The starting design is a nanobody that sits against helices, strands and a loop of an acyl-CoA thioester hydrolase from the Bacteroidota/Chlorobiota group.

Target sequence: MPDDVPDALPDGAQHVHTTDLAVRWGDMDAVGHVNNSRFFSYFEEARVEWLKATLDAATFAESGPVLAHASCDFERPVHHPATLHLDVYAERPGRSSLTTHYAARLDGSGDAAAFGTAVLVWVSAESGDPVPMPDLGLE

Starting nanobody: EVQLVESGGGLVQPGGSLTLSCAASGFTFSTRFMAWYRQAPGKKRELVAFIFTDGDASYMDSVKGRFTISRDNAKNSVYLQMNSLRAEDTAVYYCAAKDIRTIRRSWGQGTLVTVSS

Numbering runs sequentially along each chain and follows no antibody scheme. The binder's Phe33, Phe50 and Phe52 gather around target Phe60, while its Asp54 and Asp56 pair with target Lys52. Its CDR3 loop stretches from target Glu44, across the strand at Ser63 to Pro65, to the loop bearing Ala125 and Glu126. All structures described here, and all gains, losses and neutral effects, are estimated by computation rather than measured.

The first mutant carries I100W, enlarging a CDR3 residue that rests against target Glu44. The modelled interaction gets much weaker, and no reliable binding pose emerges. The indole may be too bulky to fit beside this helix.

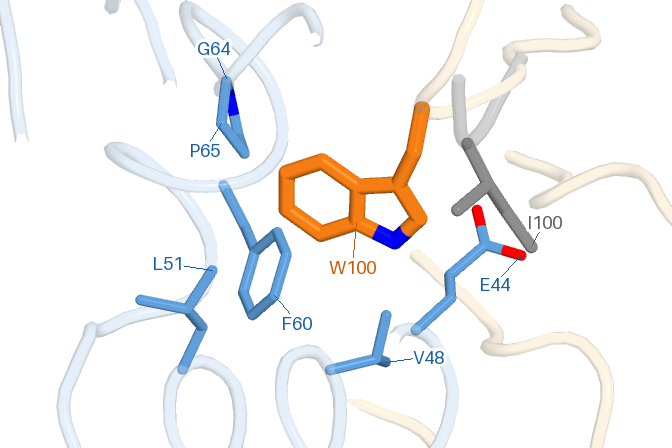
I100W is shown near target Glu44, Val48 and Phe60, with the old side chain gray, the new one orange and target residues blue. Throughout, dashed lines are the polar contacts of just the one model drawn; the description keeps to bonds found in a majority of the models.

R105P replaces a CDR3 arginine that forms salt bridges with target Glu62 and Glu126 and lies against Ala125. This is expected to reduce affinity sharply. The complex cannot be placed with confidence; proline removes the charge and may also distort the loop.

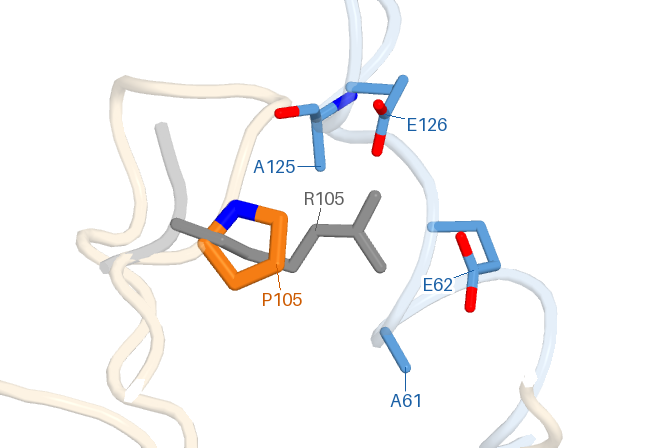
R105P is laid onto the earlier design's pose, beside target Glu62, Ala125 and Glu126.

I103Y changes a CDR3 isoleucine that touches target Ser63, Gly64, Pro65, Val123 and Ala125. The modelled interaction gets much stronger, and this mutant replaces the starting design as the current lead. Tyrosine stays on target Gly64 and Pro65 and reaches Phe60. In the binder's framework, Leu47 gains contact with target Ala57 and Ala58, and Met60 with target Ala58, although binder Arg101 packs less closely against target Glu44. A flat ring probably suits the surface left open by glycine, between the proline and phenylalanine rings.

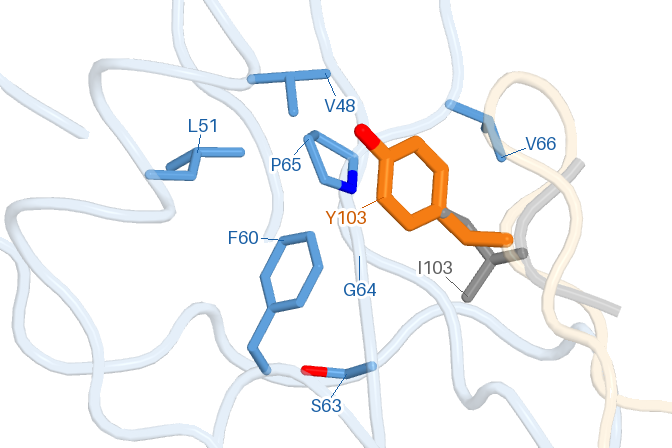
I103Y is shown with target Phe60, Gly64 and Pro65.

R105K keeps the positive charge of an arginine that, in the current lead, pairs with target Glu62 and Glu126 and hydrogen-bonds to the backbones of Ala61 and Ala125. A large reduction in affinity is expected, and the binding geometry is uncertain. Charge alone seems insufficient, perhaps because lysine lacks the reach and multiple hydrogen-bond donors of the guanidinium group.

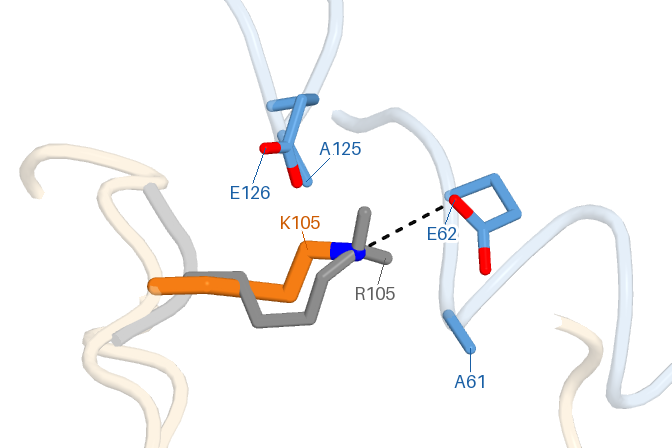
R105K appears beside target Ala61, Glu62, Ala125 and Glu126.

Y103W enlarges the ring lying on target Phe60, Gly64 and Pro65. The modelled interaction weakens. Tryptophan keeps those partners, but binder Lys98 trades its hydrogen bond to the backbone of target Ser63 for one to Ala61, and some framework packing on target Ala58 and Ala61 is lost. The larger ring may nudge its neighbours out of position.

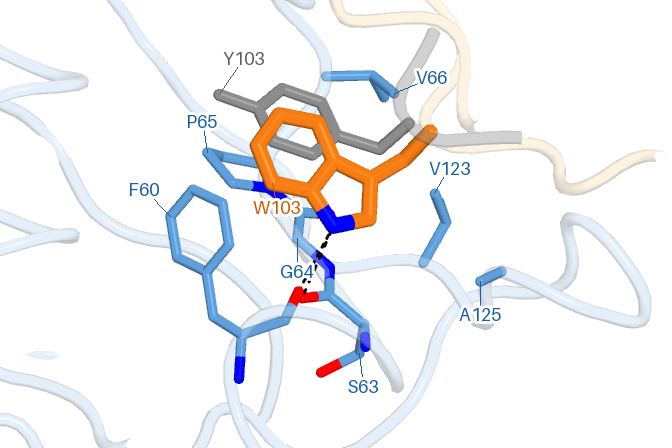
Y103W is drawn against target Phe60, Gly64 and Pro65.

K98S shortens a CDR3 lysine that hydrogen-bonds to the backbones of target Phe60 and Ser63 and touches Ala61. The change is expected to reduce affinity greatly. Serine makes no lasting contact with the target, and binder Tyr103 shifts from target Pro65 toward Ser63. A long side chain appears necessary to reach the backbone oxygens where the target's helix ends.

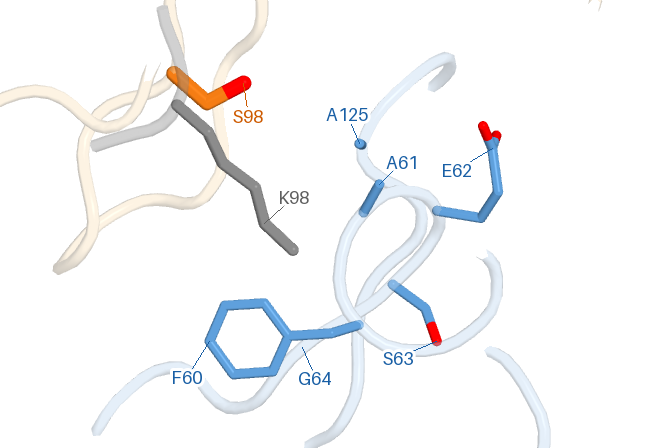
K98S is shown with target Phe60, Ala61 and Ser63.

K98E reverses the charge of the same backbone-binding lysine. The modelled interaction becomes far weaker. Glutamate still touches target Ala61, but the backbone hydrogen bonds disappear, as does the bond from binder Tyr37 to target Glu62. A carboxylate cannot donate hydrogen bonds to carbonyl oxygens and is probably repelled by this acidic neighbourhood.

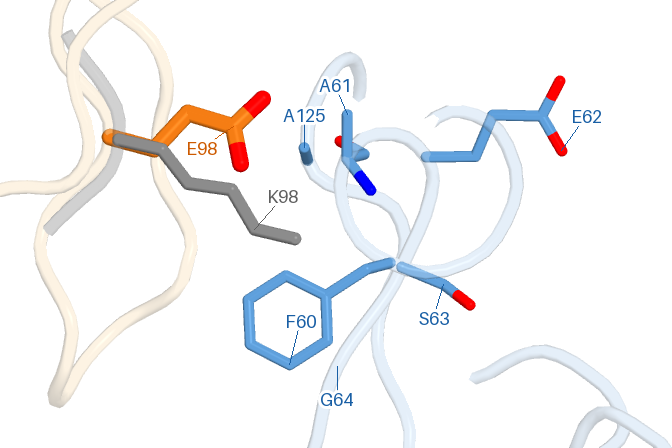
K98E appears with target Phe60, Ala61, Glu62 and Ser63.

In CDR1, F33D puts an acid in place of a ring that contacts target Val48 and Phe60. This is expected to reduce affinity. Aspartate only grazes Phe60, while binder Ile100 loses target Val48 and binder Met60 loses target Ala58. A short, charged side chain is likely a poor cover for this hydrophobic patch.

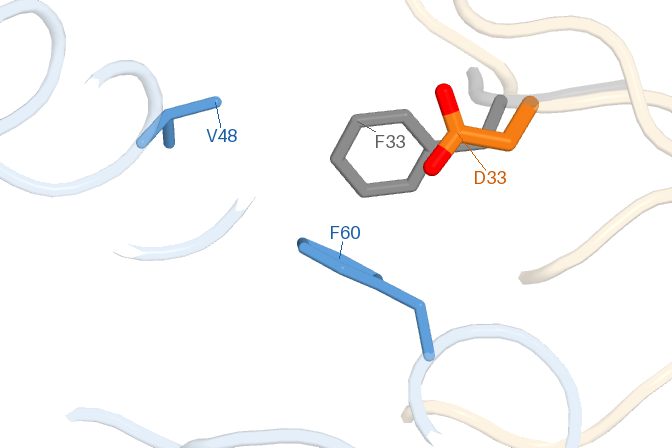
F33D is drawn beside target Val48 and Phe60.

Y103L substitutes a branched aliphatic side chain for the ring on target Phe60, Gly64 and Pro65. The result is a much weaker modelled interaction, with no dependable pose. Hydrophobicity alone apparently cannot replace the shape of tyrosine.

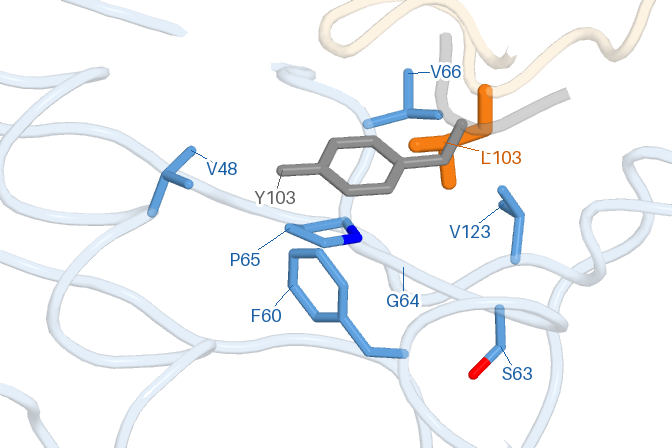
Y103L is shown near target Phe60, Gly64 and Pro65.

In CDR2, F52W enlarges a ring that lies against target Lys52 and Phe60. The change is expected to enhance affinity, and it joins I103Y in the current lead. Tryptophan keeps both partners, and binder Phe50 gains target Ala57, though binder Met60 loses target Ala58. The broader indole plausibly covers more of the phenylalanine ring and the lysine's aliphatic stem.

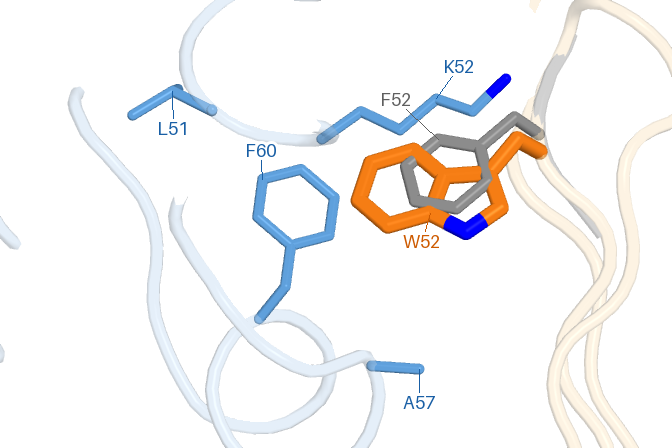
F52W appears among target Leu51, Lys52, Ala57 and Phe60.

R105Y places a neutral ring where arginine bridges target Glu62 and Glu126. The modelled interaction weakens greatly. Tyrosine retains the hydrogen bond to the target's Ala61 backbone and contact with Ala125, but both salt bridges vanish. So do the hydrogen bonds from binder Tyr37 and Trp107 to the same glutamates, suggesting that arginine organizes a wider polar network.

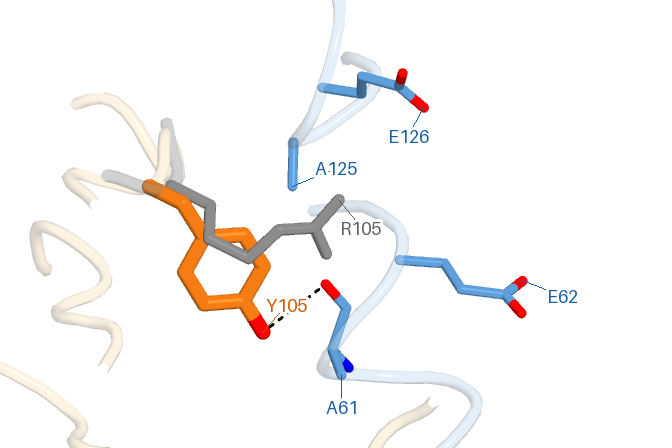
R105Y is shown with target Ala61, Glu62, Ala125 and Glu126.

R104G removes the side chain of the adjacent CDR3 arginine, which hydrogen-bonds to the backbone of target Glu126 and rests on Ser127 and Gly128. Reduced affinity is expected. Glycine merely brushes target Ala125, and either the lost contact or added loop flexibility could be responsible.

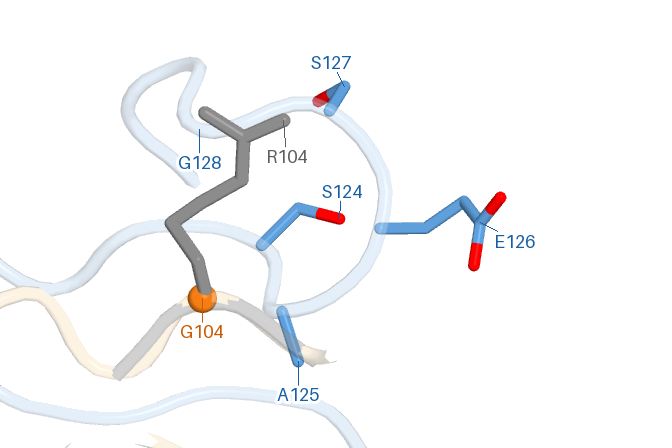
R104G is drawn beside target Ser124 through Gly128.

R104L gives that arginine's place along target Glu126 to Gly128 to an uncharged side chain. The modelled interaction stays about as strong, and the current lead keeps arginine. Leucine lightly touches target Ser124, Ala125, Ser127 and Gly128, while binder Lys98 gains packing against target Phe60. Neither the charge nor the hydrogen bond of arginine seems essential here.

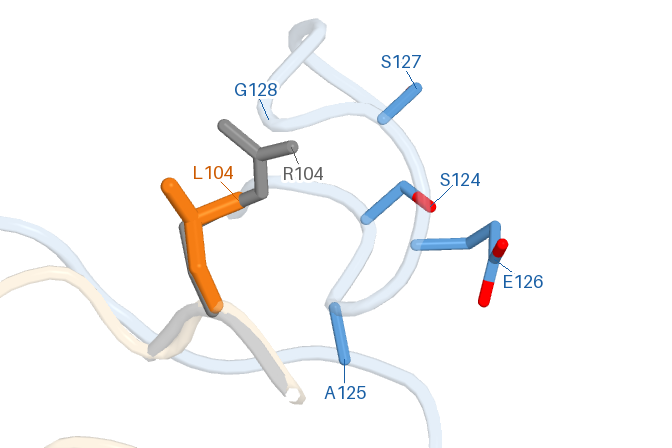
R104L appears next to target Ser124 through Gly128.

R104D introduces a negative charge where arginine meets the same target loop. This is expected to reduce affinity severely, and the model finds no convincing arrangement of the complex. Since leucine is tolerated, repulsion from target Glu126 is a likelier cause than the loss of positive charge.

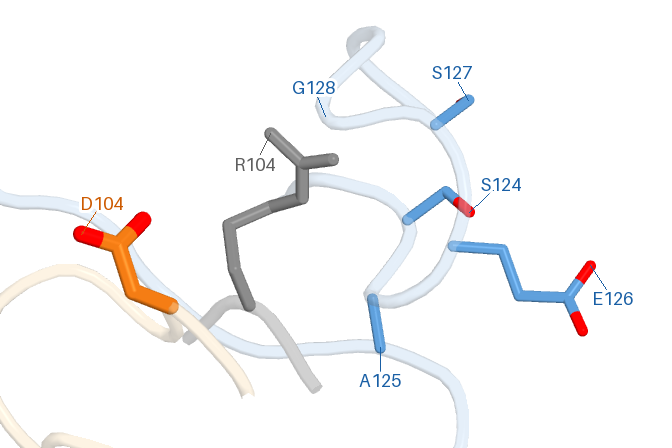
R104D is shown with target Glu126, Ser127 and Gly128.

Y103V shrinks the tyrosine, which now contacts target Phe60, Gly64, Pro65 and Val66. The modelled interaction gets weaker. Valine touches target Ser63 through Val66, Val123 and Ala125 but misses Phe60, as the original isoleucine does, and binder Trp107 loses its hydrogen bond to target Glu126. Reaching Phe60 may matter more than spreading along the strands.

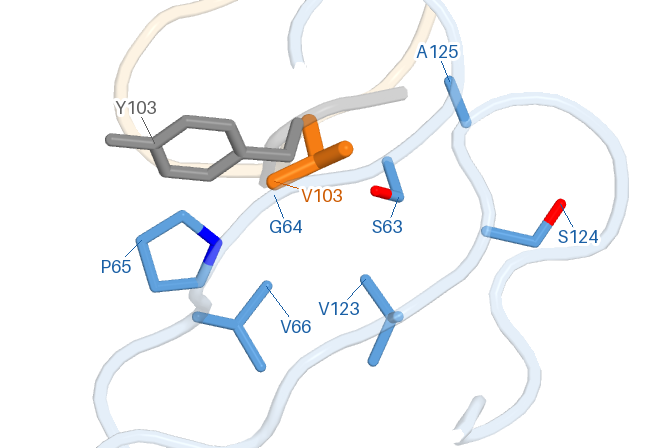
Y103V is drawn with target Ser63 through Val66, Val123 and Ala125.

R105I exchanges the arginine between target Glu62 and Glu126 for a branched hydrophobic residue. It is expected to reduce affinity. Isoleucine preserves the packing and backbone-to-backbone hydrogen bond with target Ala125, but loses the salt bridges and the bond to Ala61; binder Tyr37 also releases target Glu62. These polar losses probably account for the decline, though the contacts do not explain why isoleucine costs less than lysine.

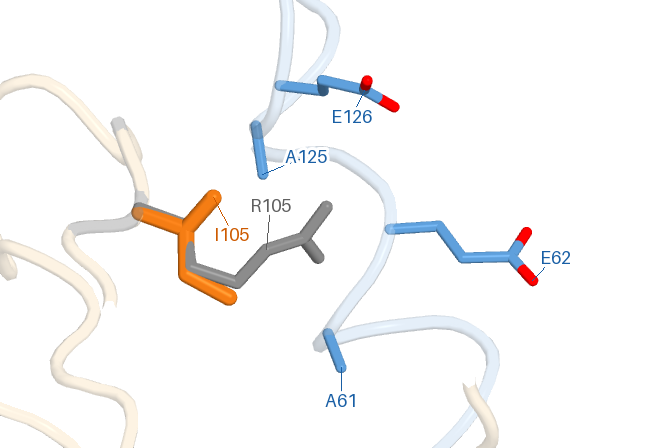
R105I appears beside target Ala61, Glu62, Ala125 and Glu126.

The best design overall combines I103Y and F52W. Its interface is predicted with confidence, and its modelled interaction is much stronger than that of the starting design.

Final nanobody: EVQLVESGGGLVQPGGSLTLSCAASGFTFSTRFMAWYRQAPGKKRELVAFIWTDGDASYMDSVKGRFTISRDNAKNSVYLQMNSLRAEDTAVYYCAAKDIRTYRRSWGQGTLVTVSS

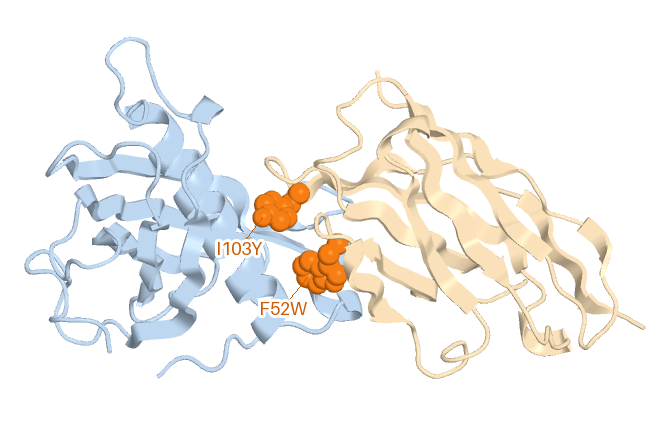
The whole final complex is shown with the target pale blue, the binder pale orange and the changed side chains, Trp52 and Tyr103, as orange spheres.

The predictions favor a binder that surrounds target Phe60 with aromatic rings: phenylalanine at 33, tryptophan at 52 and tyrosine at 103, alongside the unvaried Phe50. Ring size must suit the site, since tryptophan helps at 52 but falls short of tyrosine at 103 and is strongly disfavored at 100. On the polar side, they favor binder Lys98 for the target backbone at Phe60 and Ser63, and binder Arg105 for target Glu62 and Glu126, where even lysine is no substitute. Binder position 104 accepts arginine or leucine. The predictions argue against acidic residues at binder positions 33, 98 and 104, against trimming 98 to serine or 104 to glycine, and against aliphatic side chains at 103.